# Fitting a helical minibinder to a mixed protein surface

How can a small protein cover oily side chains while satisfying the polar groups between them? That was the problem posed by a largely helical site on our target, ABC-three component system middle component 2 from Microbacteriaceae. Every structure and binding effect here was computed, and none was tested by experiment.

The target sequence: MKSPEVPLIPTHDLDGQVSFRAAQLLLGFSVAAQLSVQLPTTDRVATYDFFTAYPFAVLSGDNVGDQRDALRLELVGYSRGQLSYASLGHRFVSRRERIRADLAFLVARGLIAIGEEAFVITDAGEGVADQLQTAYADAYRLAAEIVLVRLSRLSDRALREASARWAGTHWLMLDLFDDVVRPEIGD

The 67-residue starting binder: MSSESRAEIEDLFFDLFEVLIDLASGSDSEENEEKKKKLIAKFKKLLKENGFEDDEDLAAYFFFFPR

The predicted pose of the binder on its target:
């Protein structure tokens, strides 16, 4: 009898806890407000939220900018080795499926509002975000800054294409064309 | 950590989030600040009793620990 397949990757998105996801989203909304980045659609919010949790996915180039931002994240405690190559695409889909419920949770508590053109953080939402002054929250804010700066200037088409590449790129590192697959170790 | 302890920690996390909302909304009372302090103290105690260092998911609960 075959044993059930053991999950290969620990989860860092806290799937079972709406309050954790709401806190992460709220930090993202707070950083977006500070950067004057509009959050016009659920698709954009979901995409930015996902990559904020997995920021190394958008830092895969060899250029100085990607290397600098990767170092900034490592200095605050992120590790390239935290992500599963096999599960990144699955996590992308799973997180997007929950985004509507998570946004509804934030709206119901008055922490964000549905404005005329975008979701916006409220004064109460900023007040909650300001209470989150821990090393973990500051690291998440840094990731949100890096992601929002890089992704907010992309058209909807360009963002969709880049997201598919970034999520698929980690999946493609398990491609059968490679004789040996090595996990990222975060160096 | 047991599933019962995890559920208790998760309930405390939810309660703390609701208190932060009350504080941010201008329900400005020393009662809410005291409630926040008590919840954080319970949080830290329960995490320490359950060996939070051995569970990566528990590290995210530090979102709510003030410095």

Each candidate carried a few swaps made on the incumbent, the best design so far. Swapped residues always belonged to the binder.

## A60L and F63W

We began in helix 3, where A60 touched target L14, and F63 touched target A23, L27 and Y136 and made a backbone hydrogen bond to T134. Enlarging both was predicted to be tolerated, and the start remained the incumbent. The leucine met target P10, while the tryptophan kept only T134 and Y136, so extra bulk apparently bought nothing.

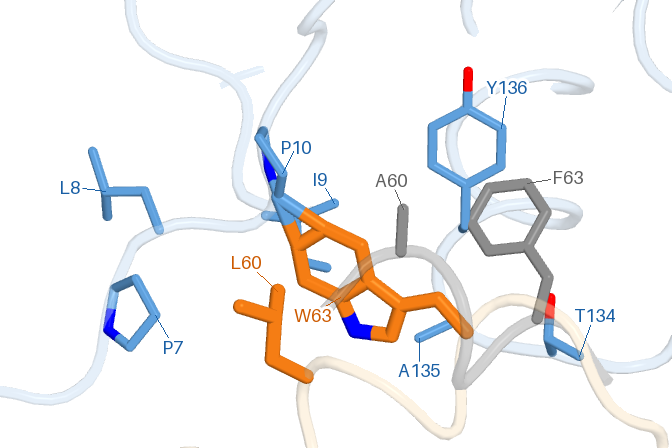
F63W and A60L near target P10 and Y136, with the old binder laid onto the new pose (old side chains gray, new orange, target blue). These views use one predicted model apiece and draw its polar contacts as dashes; the description keeps to bonds found in a majority of the models.

## L20A, F63N and F64M

Here F63 changed along with L20, which lay against target Q131, and F64, against target L132. Predicted binding was weaker. No reliable pose emerged; lost hydrophobic surface was a plausible cause, though no single swap could be blamed.

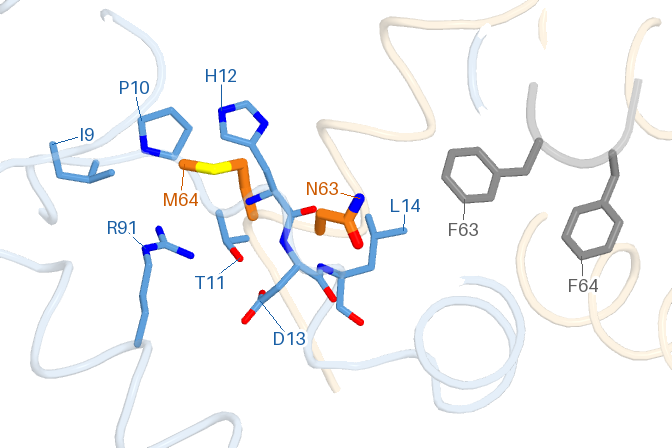
F63N and F64M overlaid on the earlier pose, near target T11, H12 and L14.

## E10P and A24H

In helix 1, E10 touched target Q17, and A24 sat against target A124 and G127. This candidate was expected to be a weaker binder, and its placement was uncertain. Proline may have disturbed the helix, or histidine may have crowded a close approach.

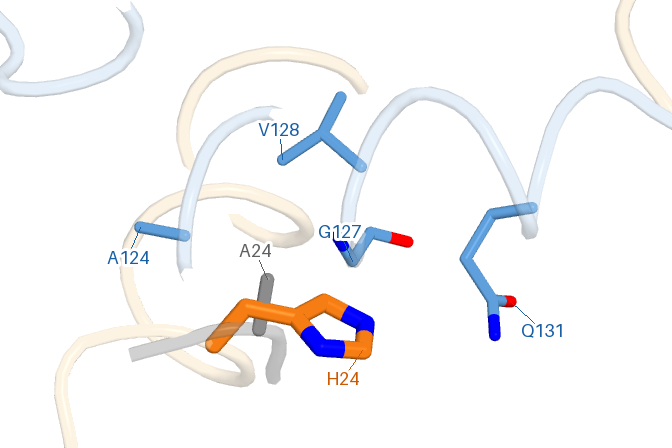
A24H beside target A124, G127, V128 and Q131.

## I21S and K36G

I21 rested on target R109 and L111, while K36 in helix 2 hydrogen-bonded to target Q131. The pair was predicted to be damaging. Without a dependable pose, we could only suspect that serine sacrificed oily packing, or that glycine cost a hydrogen bond and helix stability.

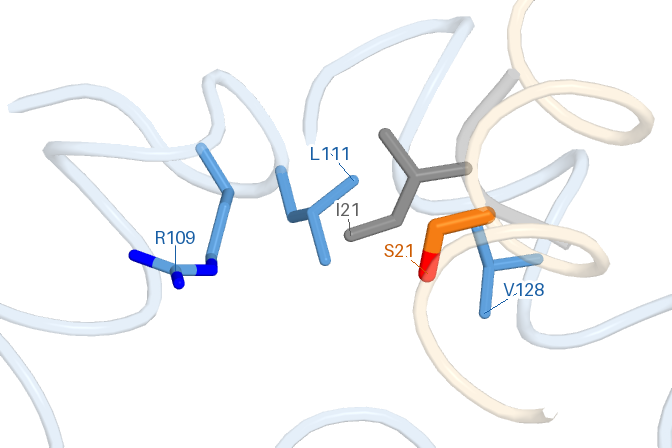
I21S overlaid on the earlier pose, near target R109 and L111.

## E10Q and E18L

Next came two glutamates: E10, beside target Q17, and E18, salt-bridged to target R109. Neutralizing them was predicted to weaken binding. The geometry was unresolved, but leucine could not have kept that salt bridge, a likely cost.

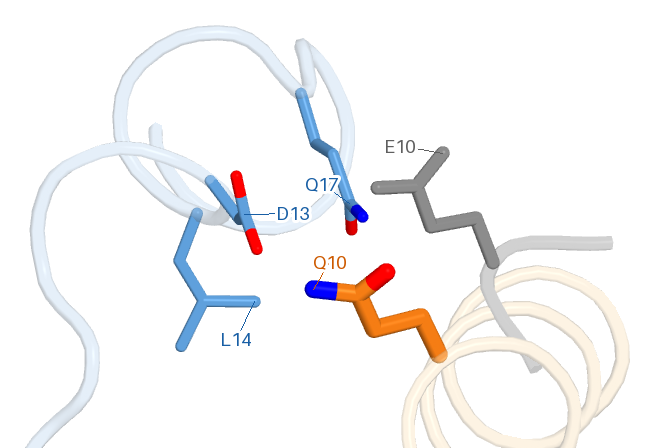
E10Q with target D13, L14 and Q17.

## F64W and R67L

F64 touched target L132, and the terminal R67 grazed target A135. Predicted binding was about the same, so the incumbent stayed. In a shifted pose, the tryptophan reached target F20, A23, L132 and Y136, while the leucine found no steady partner. The patch seemed to have room for a larger ring.

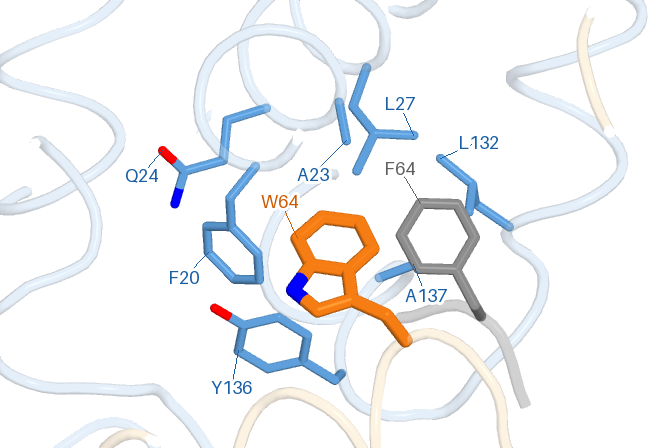
F64W among target F20, A23, L132 and Y136.

## E10Q, F17Q and F64K

F17 nestled among target A22, A23, F105, L111 and V128, while binder E10 and F64 met target Q17 and L132, respectively. These swaps were predicted to be damaging. No trustworthy complex formed, perhaps because glutamine and lysine would have had to shed water to enter oily surroundings.

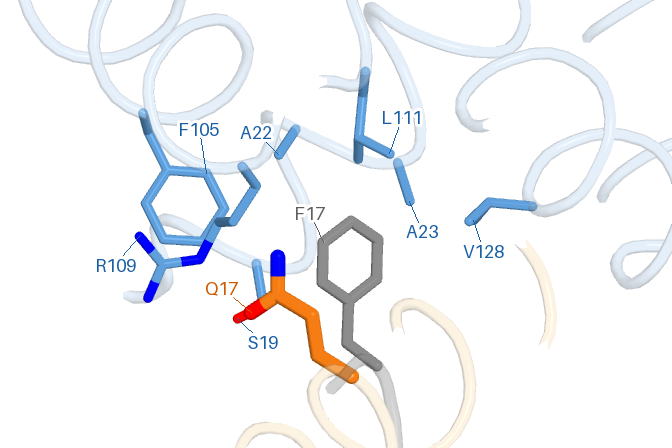
F17Q overlaid on the earlier pose, among target A22, F105 and L111.

## I21V and D57E

I21, against target R109 and L111, lost a carbon, and D57, without a steady partner in helix 3, gained one. The pair was predicted to be advantageous and gave us a new incumbent. Valine kept both contacts as the pose shifted, bringing binder L20 onto target V128 and binder F62 onto target L14. That reseating may explain the gain, but neither swap was tried alone.

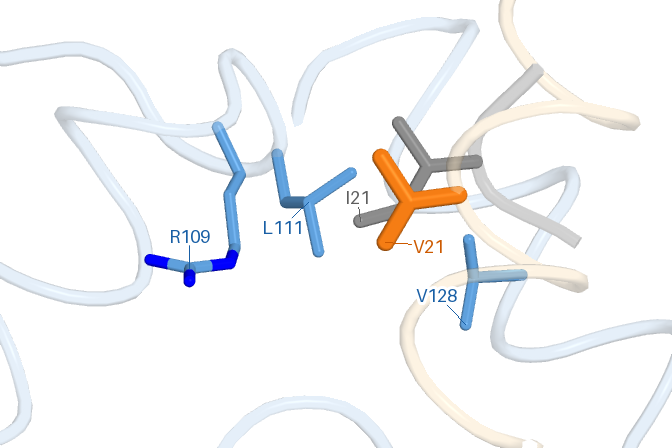
I21V beside target R109, L111 and V128.

## V21D and P66T

V21 now lay on target R109 and L111, while P66 brushed target Q133 and T134. Predicted binding was far weaker after these swaps, with no credible pose. Despite the nearby arginine, aspartate probably suited this nonpolar contact poorly.

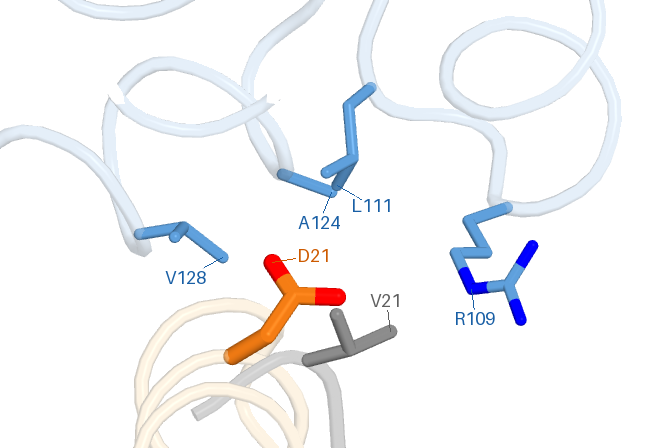
V21D overlaid on the earlier pose, near target R109 and L111.

## F14I, F17M and E56K

F14 and F17 shared target S19 and F105, with F17 also reaching target A22, A23 and L111; binder E56 had no regular contact. The candidate was expected to be a much weaker binder. It could not be placed reliably, suggesting that these positions might need flat rings as well as hydrophobicity.

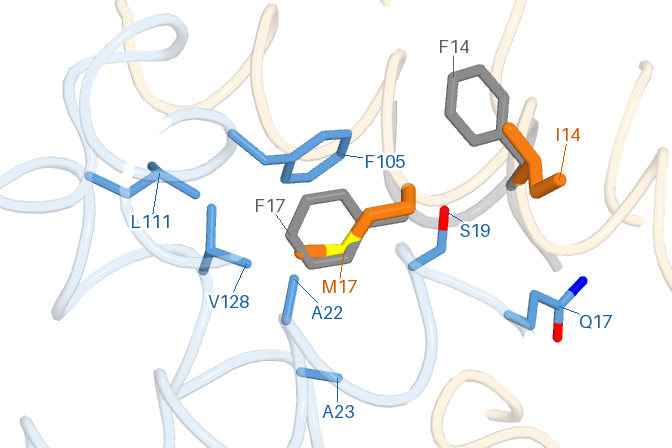
F17M and F14I near target S19, F105 and L111.

## E18L and F64M

E18 still paired with target R109, and F64 leaned on target L132. Replacing both was predicted to weaken binding sharply. The pose was uncertain, but a second setback involving E18L cast suspicion on the missing salt bridge.

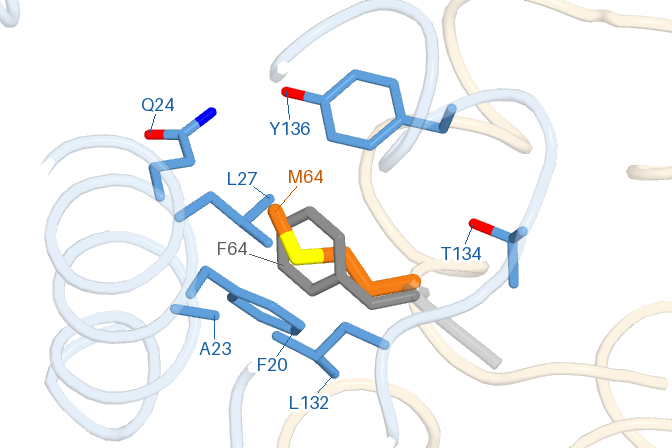
F64M among target F20, L27, L132 and Y136.

## D11L and F17R

D11 only skimmed target Q17, whereas F17 occupied the patch around target F105 and L111. This pair was predicted to be severely damaging. No clear arrangement emerged; burying a positive charge in that patch seemed the likelier problem.

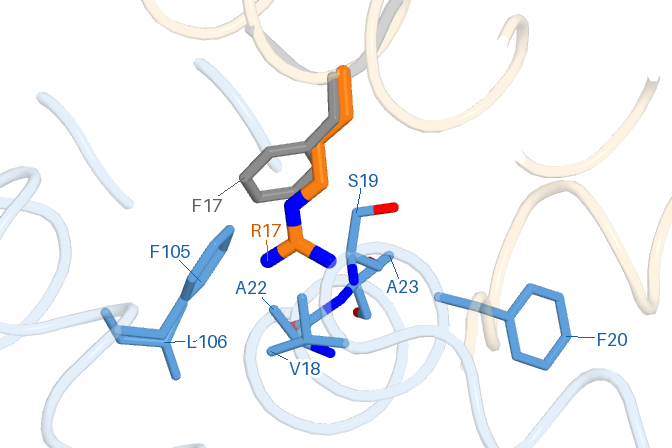
F17R overlaid on the earlier pose, near target S19, A22 and F105.

## L20V, E57T and F62W

L20 touched target V128 and Q131, F62 touched target L14, and E57 lacked a steady partner. Predicted binding was much weaker, and no dependable contacts were available to explain it. Valine and threonine, both branched near the backbone, may have destabilized their helices.

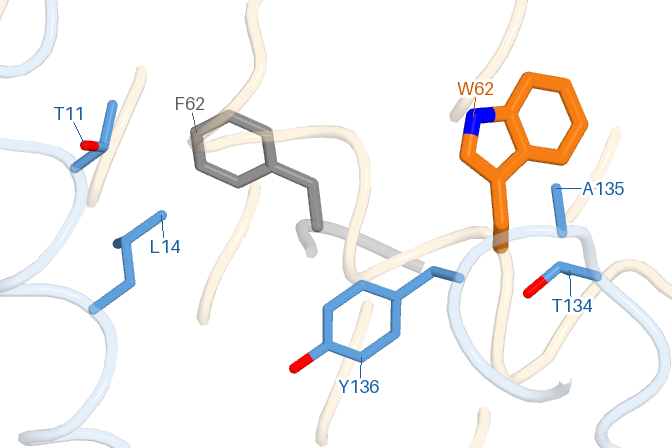
F62W overlaid on the earlier pose, near target L14 and Y136.

## V21I and A24G

V21, on target R109 and L111, returned to isoleucine, while A24, on target A124 and G127, lost its methyl group. The result was expected to be a far weaker binder, with no settled pose. Because isoleucine had been accommodated at the start, suspicion fell partly on glycine's flexibility and lost packing.

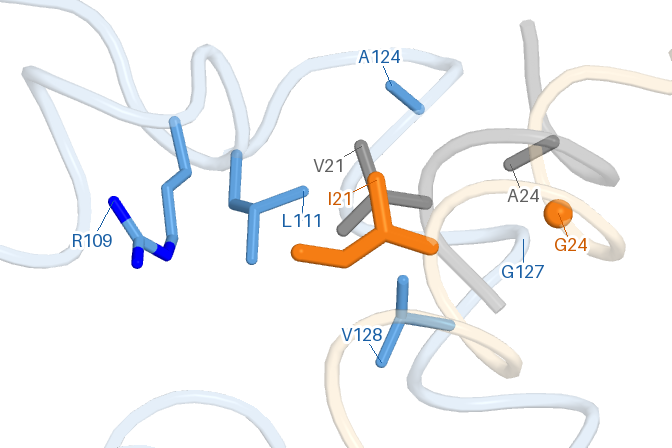
V21I and A24G with target R109, L111, A124 and G127.

## S25K, A60G and F63N

S25 in helix 1 had no steady partner, and by now A60 and F63 only grazed target Y136 and T134, respectively. These swaps were predicted to strengthen binding, and all were carried forward.

The lysine hydrogen-bonded to the backbone of target R109, the asparagine made a backbone hydrogen bond to target T134, and the glycine brushed target F20. As the pose shifted, binder L20 gained a backbone hydrogen bond to target Q131, binder L23 settled against that same glutamine, and binder A24 reached target V128. Binder F62 left target L14. The new polar contacts may have helped, and the ring at 63, already nearly idle, was probably cheap to lose.

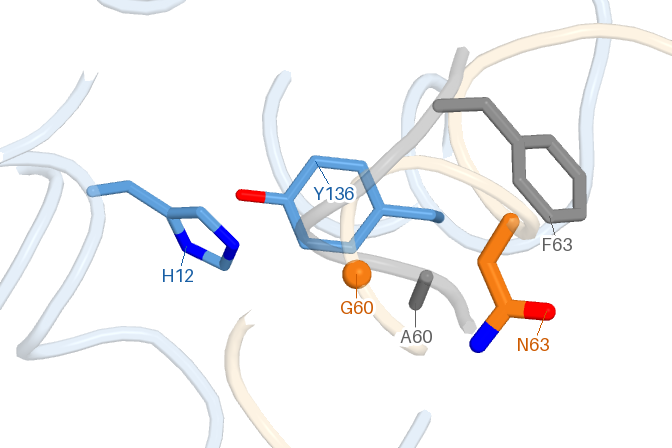
F63N and A60G near target H12 and Y136, with the old binder laid onto the new pose.

## F64M and P66I

F64 now sat among target F20, A23, L27 and Y136, and P66 rested on target T134. With both swapped, predicted binding was stronger, and this candidate became the incumbent.

Methionine kept the ring's partners, adding target Q24 and a backbone hydrogen bond to T134, which the isoleucine only grazed. Binder F65 gained target F20 and A23, and binder F17 gained target L26, while binder F13 left target S19 and F20. A flexible chain may have fitted this pose better, but F64M had also appeared in two losing candidates, so any benefit could have depended on its company.

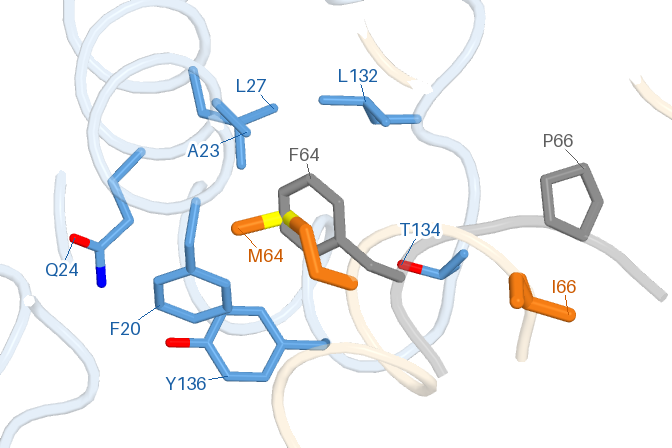
F64M and P66I with target F20, Q24, L27, T134 and Y136.

## What the target wanted

That candidate was the overall best, combining I21V, S25K, D57E, A60G, F63N, F64M and P66I. Its interface was modeled with confidence, and its predicted binding was far stronger than the start's.

The final sequence: MSSESRAEIEDLFFDLFEVLVDLAKGSDSEENEEKKKKLIAKFKKLLKENGFEDDEELAGYFNMFIR

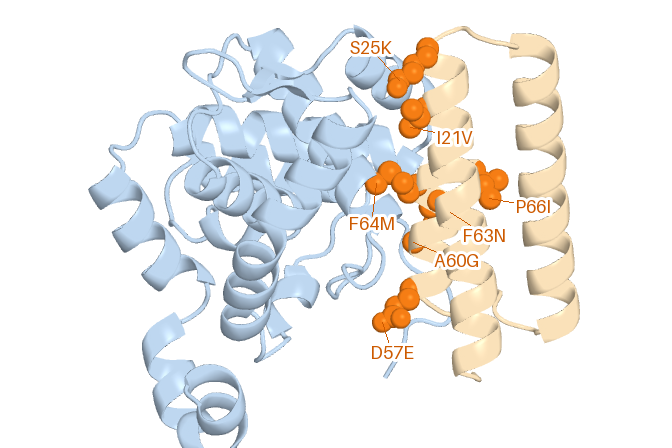
The whole final complex, with the target pale blue, the binder pale orange and side chains changed from the start as orange spheres.

Because swaps always came in groups, the lessons for single positions remained inferences. Along binder helix 1, the predictions favored aromatic rings at 14 and 17 against target F105, leucine at 20 beside target Q131, compact valine at 21 on target L111, and alanine at 24 against target G127. Binder E18 and K25 held target R109 by its side chain and backbone, respectively.

In helix 3, they favored hydrophobic side chains at 64 and 65 over target F20 and A23, with backbone hydrogen bonds from binder 63 and 64 to target T134. Binder E56 added hydrogen bonds to target T11 and H12.

The predictions argued against polar or charged side chains at binder 17 and 21, losing the acid at 18, shortening 20, and placing histidine or glycine at 24.